# A nanobody against Mesorhizobium TolA

The target is the cell envelope integrity protein TolA from an unclassified Mesorhizobium.

Target sequence: MHWLMVALSLAVSLVTSDYAAGAESASKQKAATYLSDKLVGCWNIPVSDEFVITRVHISLNRDGSLAAPPKILNPATEPQGKRFNDSAVRAITRCAPFTGLAAYLDSYQVWREITVNFDARVMSSSTQQK

Starting nanobody, numbered sequentially rather than by an antibody scheme: QVQLQESGGGLVQAGGSLRLSCTTSGFTLSDYDSSWFRQAPGEEREFVGAIDRYGFYTDYADSVKGRFTISRDNAKNTFYLQMNSLKTEDTAVYYCAAGDPKSEWKTTDVDYWGQGTQVTVSS

Co-folded model of the target and the binder:
Amino acid sequence: MHWLMVALSLAVSLVTSDYAAGAESASKQKAATYLSDKLVGCWNIPVSDEFVITRVHISLNRDGSLAAPPKILNPATEPQGKRFNDSAVRAITRCAPFTGLAAYLDSYQVWREITVNFDARVMSSSTQQK
Amino acid sequence: QVQLQESGGGLVQAGGSLRLSCTTSGFTLSDYDSSWFRQAPGEEREFVGAIDRYGFYTDYADSVKGRFTISRDNAKNTFYLQMNSLKTEDTAVYYCAAGDPKSEWKTTDVDYWGQGTQVTVSS
């Protein structure tokens, strides 16, 4: 009787996997929100009439430090676009370590790799955040 | 009195592009995450994508990744959905939405809904 409960142990393993998957999704959003709140304070937006969106992949250690240099996913070829690219990388390196991620350590596997967008239209001199 | 109004819907051929806009009023858009949902006839409303209040983080449904891009312009109280490489299965009513920054972008987490705009992709 008790050893036939071994099949129920396999079902329990599947249930714990479902919990991990659910917690994984929610924690990524919370970590991303924290990251966004930090980055808004660190980004020095280049003065420009034209916008270049920089997409950056960030790899993070458990202590919120960078595990690797930030990687631009859409590198610009023109000098103005490169200024935007550089400003995004500098914002990330200036704000690291992201120590507030310690609140979400349970889901480190979820937020250890994250993509962020630097879109000056949200915050540039041609738009007002009042 | 909160309002979200979609625009830019219409008829487009498969492989084409369309840009939806959501104009907002009655609340401070910069305090909210923004999202798009869609609903085909006889189906449940499904998540399309979202962007956080500062524009740093975006998320997309697997079916639209790489083809759709969300952006926002807080000074214009507007956010957008750029839809490229459209397919006939993208045909739906598209809804813009605003929600709490901590939300998981489920329909139950949305604070404000738009009225919807029809997108029809013909072959």

Every complex here is a computed model, and every binding outcome is predicted from those models rather than measured.

1. The first design puts alanine in place of Phe56 and lysine in place of Thr58, both in the binder's CDR2. The pair is expected to weaken the complex greatly relative to the starting nanobody, which remains our template. Phe56 lies against the target's Ser36, Leu39, Val40, Trp43, Phe118 and Met123, with its backbone hydrogen-bonded to target Asn117, a residue Thr58 only grazes. The variant has no reliable docked position. Removing a ring from so hydrophobic a site is the likely cause, though the lysine may share the blame.

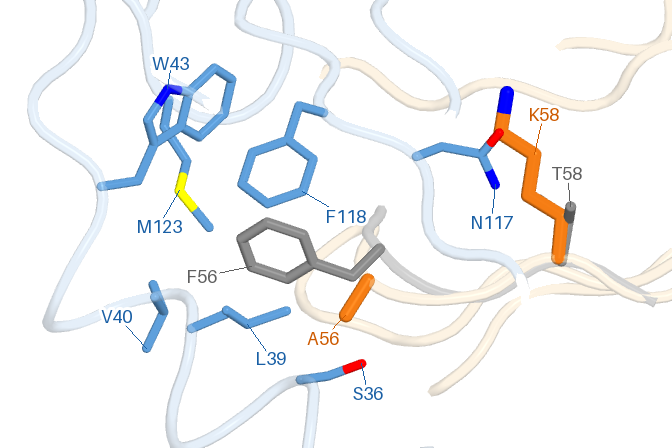
Alanine for Phe56 and lysine for Thr58, laid onto the template's pose, with old side chains gray, new ones orange and target residues, including Leu39, Trp43 and Phe118, blue. These views use one predicted model apiece and draw its polar contacts as dashes; the text follows the consensus of the predictions, so the two can differ.

2. Next come valine in place of Tyr57 in CDR2 and glutamine in place of Glu104 in CDR3. Our model estimates that binding hardly changes, and the template stays. Valine rests on the target's Ala32 and Ile114 as tyrosine does, suggesting that this patch can do without an aromatic ring. Gln104 gives up the glutamate's faint touch on target Ala26 and Gln29. The pose also shifts, bringing the binder's Asp52, Phe56 and Asp59 against the target's Ser36, Val116 and Lys28, respectively, for no net gain.

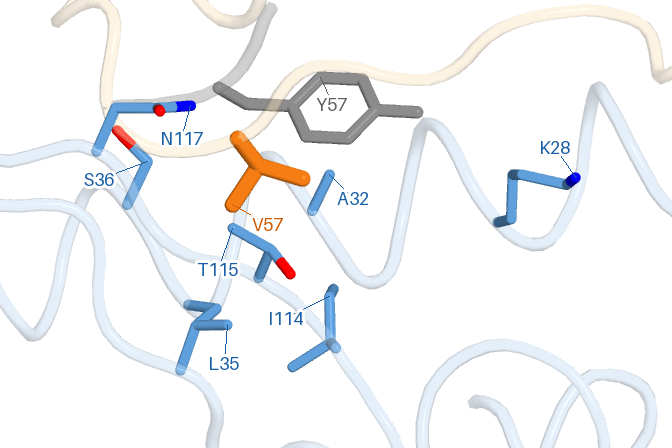
Valine in place of Tyr57, with target Lys28, Ala32, Leu35 and Ile114.

3. This design has threonine in place of Tyr54 in CDR2. The predicted effect on affinity is severely detrimental. Tyr54 spreads across Ser36, Asp37 and Val40 on a target helix and also reaches target Met123, whereas with threonine the model cannot place the binder with confidence. A short, branched side chain presumably cannot span the surface that the ring covers.

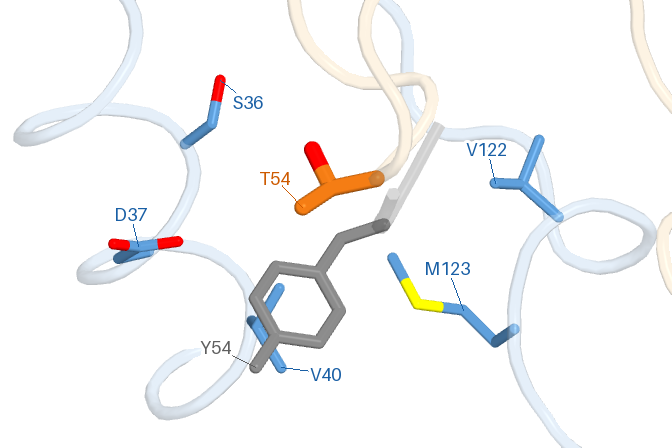
Threonine in place of Tyr54, with target Ser36, Asp37, Val40 and Met123.

4. Threonine in place of Tyr54 now comes with aspartate in place of Glu104. For this binder, the pair is predicted to hinder binding. Of the tyrosine's target partners, Thr54 keeps only Val40. Asp104 skims target Ala26 and Gln29 much as glutamate does, and Ser25 as well. The loss is milder than with threonine alone, so the aspartate seems to compensate in part, although such light contacts hardly explain how.

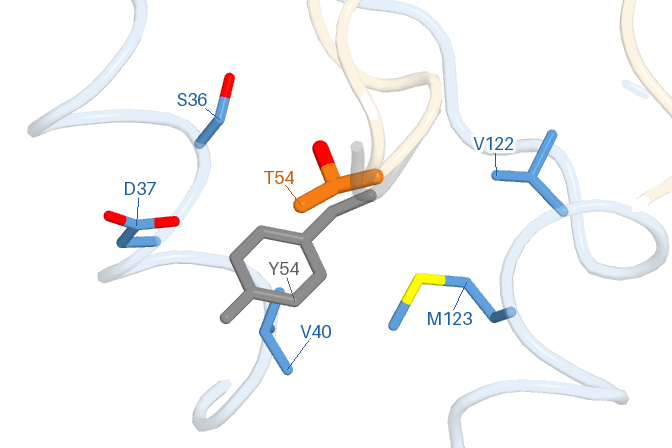
Threonine at binder position 54, shown with target Asp37, Val40, Val122 and Met123.

5. With serine in place of Arg53 in CDR2, the binder is expected to fall far short of the template. The arginine only brushes target Val122, yet the serine variant finds no convincing pose. That contact is too slight to explain the loss. The arginine's reach or positive charge may matter, since the target's acidic Asp37 is nearby.

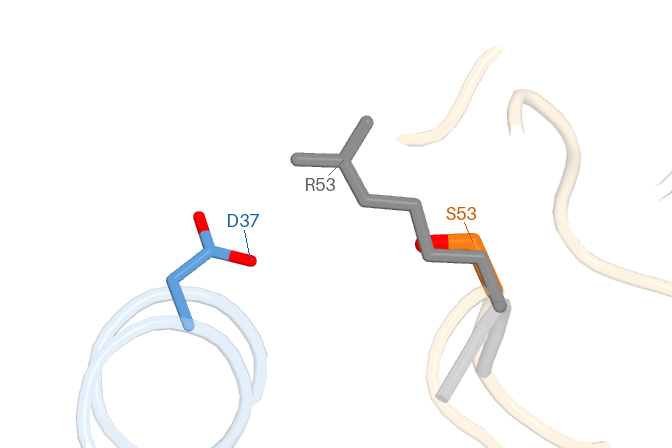
Serine in place of Arg53, laid onto the template's pose, with target Asp37.

6. Alanine in place of Tyr54, together with aspartate in place of Glu104, is expected to weaken the complex sharply. The tyrosine's packing on the target helix and Met123 gives way to a binder with no dependable placement. This design differs from design 4 only at position 54, so the further drop suggests that even threonine's small foothold on target Val40 is worth something, and that a methyl group offers too little.

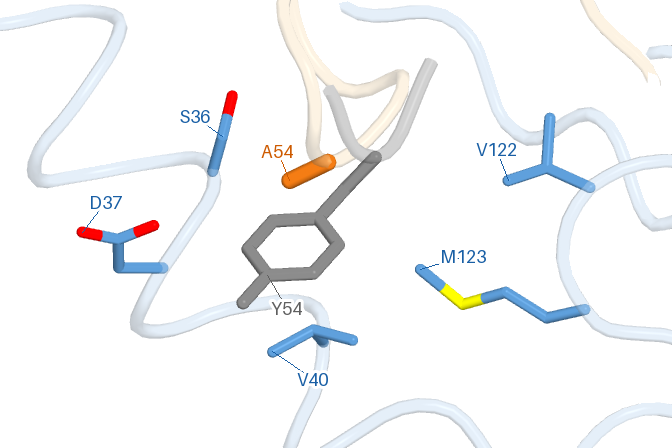
Alanine in place of Tyr54, overlaid on the template's pose, with target Ser36, Asp37, Val40 and Met123.

7. Here the swap is arginine in place of Trp105 in CDR3. Our model estimates about the same binding, so the template keeps its tryptophan. The indole's packing against target Gln29 is replaced by a backbone hydrogen bond from Arg105 to the same residue. In this template, one interaction appears to make up for the other.

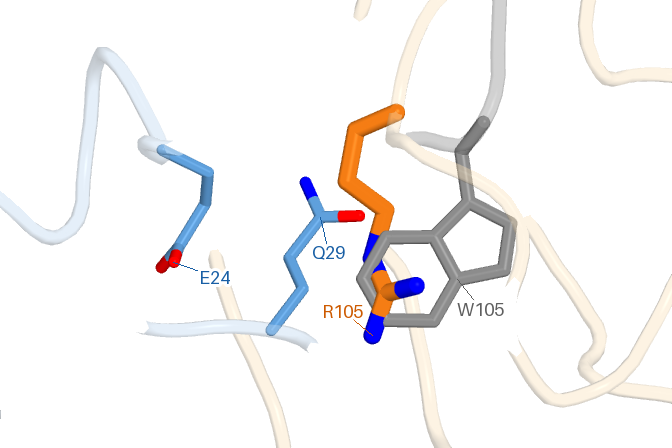
Arginine in place of Trp105, with target Glu24 and Gln29.

8. With arginine in place of Tyr57, no real effect on affinity is expected, and the swap is not kept. Arginine stays against target Ile114, leaves Ala32 and hydrogen-bonds to the backbone of target Thr115. Next door, the binder's Phe56 gains packing on target Val116 but loses a backbone hydrogen bond to Asn117. These look like even trades. Arginine's aliphatic stem probably supplies the nonpolar surface for Ile114 that tyrosine and valine also offer.

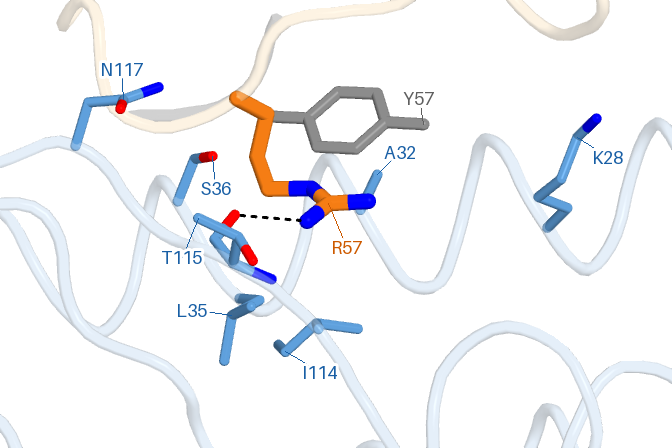
Arginine in place of Tyr57, with target Ala32, Ile114, Thr115 and Asn117.

9. This design puts glutamate in place of Thr107 in CDR3. For this binder, the swap is predicted to help binding greatly, and the design becomes the template. Neither side chain makes a steady contact with the target, so the contacts do not explain the gain. The added negative charge might alter the shape of CDR3 or act electrostatically at a distance, but both ideas are conjecture.

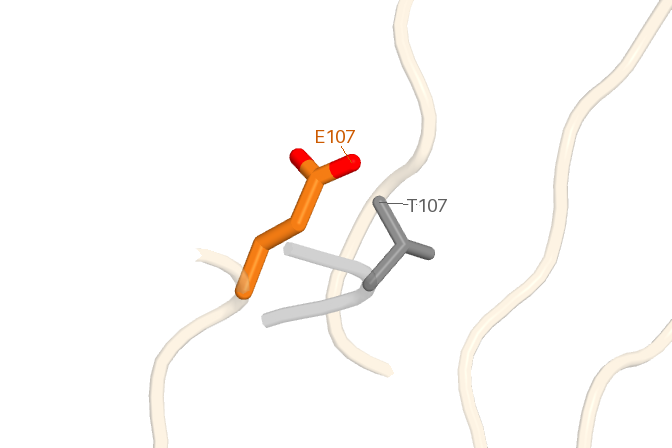
Glutamate in place of Thr107, with no target residue near enough to draw.

10. With leucine in place of Ser30 in CDR1, the binder is expected to trail the Glu107 template by a wide margin. Serine just reaches target Ser126, while leucine finds no lasting partner and the pose moves. The binder's Tyr57 gains a hydrogen bond to target Lys28, and its Ser103 settles against target Ala26. However, Arg53 loses the salt bridge it makes to target Asp37 in this template, and Trp105 comes off target Gln29. A bulky hydrophobic group seems ill suited to this polar edge, with consequences across the interface.

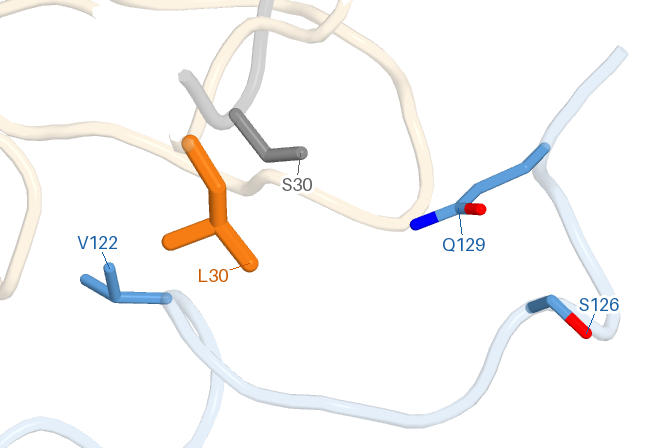
Leucine in place of Ser30, with target Val122, Ser126 and Gln129.

11. Asparagine in place of Ser30 is paired with glutamine in place of Gly99 in CDR3. Together they are expected to strengthen the complex, and both join Glu107 in the template. Where serine only grazes target Ser126, Asn30 hydrogen-bonds to Ser125 in a target loop, and the binder's Tyr57 also gains packing on target Lys28. Position 99 has no stable target contact before or after. An amide meeting a hydroxyl is an attractive explanation, but neither swap is tested alone, and replacing a glycine could also stiffen CDR3.

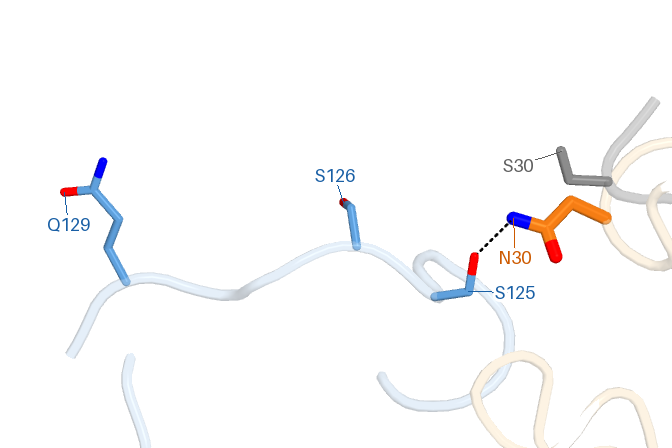
Asparagine in place of Ser30, with target Ser125, Ser126 and Gln129.

12. Now we have tyrosine in place of Phe56 and histidine in place of Glu104. Our model estimates that the pair diminishes binding drastically. In the template, Phe56 sits among the target's Ser36, Leu39, Val40, Trp43 and Phe118 and pairs backbone to backbone with Asn117, while Glu104 leans on target Ala26. The variant cannot be docked with any certainty, and this design alone cannot tell us which swap is responsible.

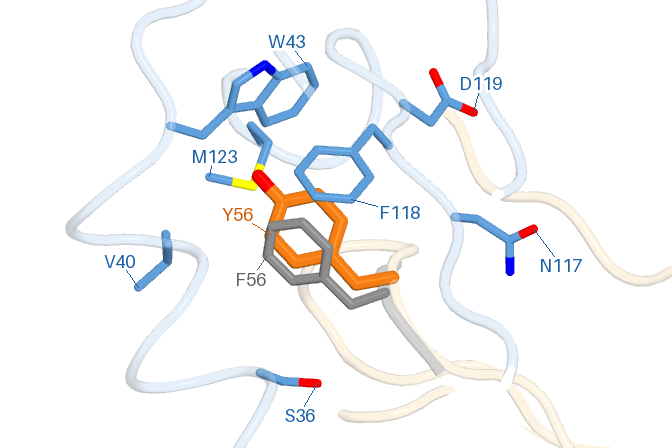
Tyrosine in place of Phe56, laid onto the template's pose, with target Val40, Trp43, Asn117 and Phe118.

13. Tyrosine in place of Phe56 is the only swap here. The predicted effect on affinity is strongly detrimental. Again the well-seated phenylalanine gives way to a binder without a trustworthy pose, so one added hydroxyl is enough, with no help from His104. The pocket formed by target Leu39, Val40, Trp43 and Phe118 probably lacks either the room for that group or a hydrogen-bond partner to repay its burial.

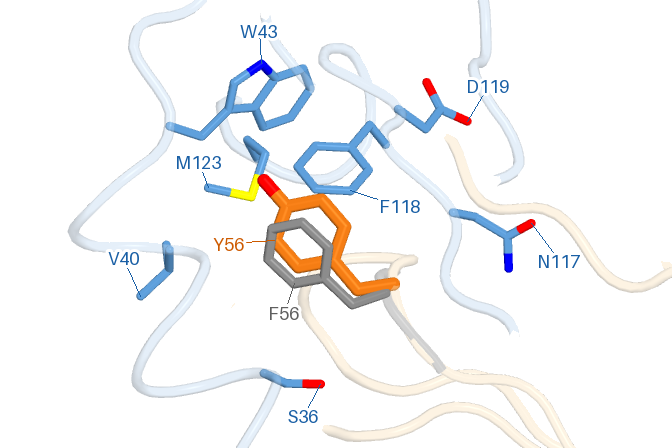
Tyrosine at binder position 56, overlaid on the template's pose, with target Ser36, Trp43, Phe118 and Asp119.

14. Arginine in place of Trp105 returns, now on the template carrying Asn30, Gln99 and Glu107. For this binder, it is predicted to hinder binding badly. Trp105 both packs against target Gln29 and makes a backbone hydrogen bond to it, whereas Arg105 holds nothing steadily. The binder's Tyr57 and Ser103 lose their own contacts with Gln29, and a new salt bridge from its Asp59 to target Lys28 evidently does not compensate. The same swap is neutral in design 7, so the tryptophan seems to matter more once a network has formed around Gln29.

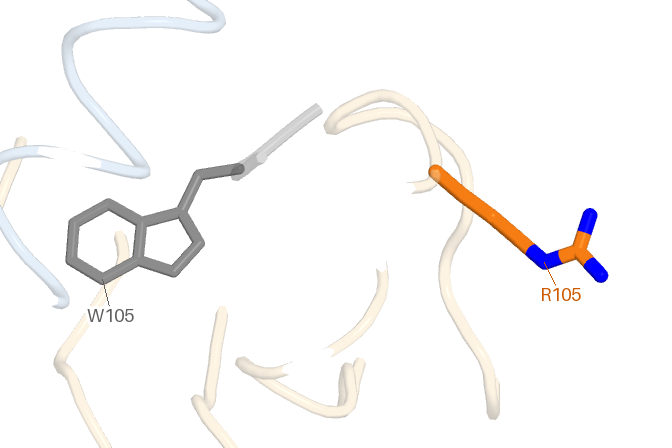
Arginine in place of Trp105, with the old binder laid onto the new pose and no target residue close enough to draw.

15. With tyrosine in place of Trp105, the binder is expected to underperform the template, though by less than with arginine. Tyrosine preserves both the packing and the backbone hydrogen bond at target Gln29. The losses appear in CDR2, where Tyr54 no longer lies against target Ser36, nor Tyr57 against target Lys28. The smaller ring apparently does the local job but may seat the whole binder less well.

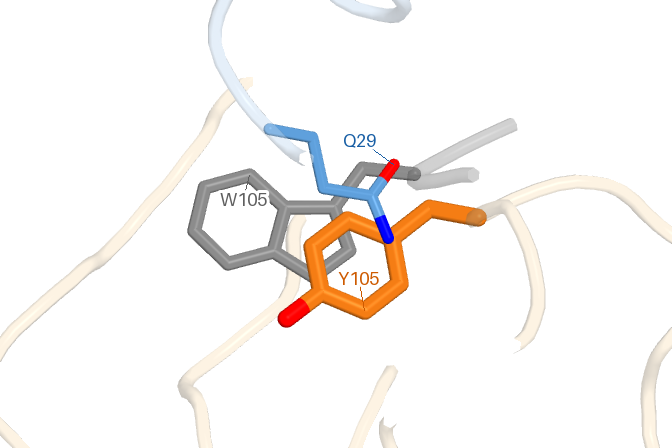
Tyrosine in place of Trp105, with target Gln29.

16. Threonine in place of Tyr54, combined with tyrosine in place of Phe56, is expected to weaken the complex severely. The template's two rings share target Ser36 and Val40, with Tyr54 extending to Met123 and Phe56 to Trp43 and Phe118. The variant has no credible binding position. Each swap is very damaging alone, and there is no sign that shrinking one side chain makes room for enlarging the other.

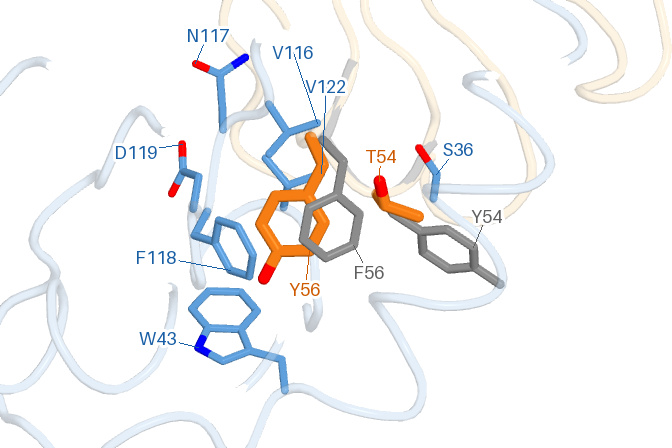
Tyrosine for Phe56 and threonine for Tyr54, laid onto the template's pose, with target Ser36, Trp43, Phe118 and Val122.

The best overall is design 11, which carries asparagine in place of Ser30, glutamine in place of Gly99 and glutamate in place of Thr107. It is predicted to bind far better than the starting nanobody, and its interface is modelled with confidence.

Final sequence: QVQLQESGGGLVQAGGSLRLSCTTSGFTLNDYDSSWFRQAPGEEREFVGAIDRYGFYTDYADSVKGRFTISRDNAKNTFYLQMNSLKTEDTAVYYCAAQDPKSEWKETDVDYWGQGTQVTVSS

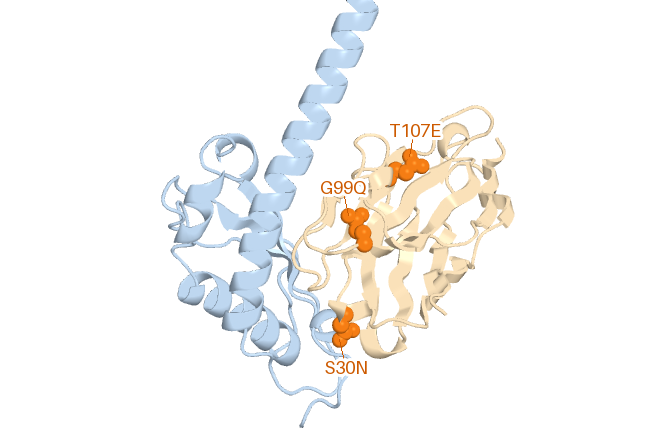
The whole final complex, with the target pale blue, the binder pale orange and the side chains that differ from the start as orange spheres.

Against this TolA surface, the predictions favor a binder anchored by CDR2. They call for phenylalanine at 56, in the hydrophobic pocket between the target's helix and strand, and a broad ring at 54, where tyrosine covers target Val40 and Met123. Beside these, Arg53 pairs with target Asp37 and Asp52 hydrogen-bonds to target Ser36. Position 57 is more forgiving, at least in the starting nanobody, where each side chain tried still meets target Ile114. The framework's Arg72 and Asn74 contact target Val122, and Asp59 in CDR2 bonds to target Ser25, although these, like Asp52, are never varied.

Around that core, the predictions favor tryptophan at 105 against target Gln29, a small polar residue at 30, best seen as asparagine accompanied by Gln99, and glutamate at 107, whose large benefit comes without any steady contact. They argue against shrinking Tyr54, adding a hydroxyl to Phe56, cutting Arg53 down to serine, putting leucine at 30, or replacing Trp105 once the contacts around target Gln29 are in place.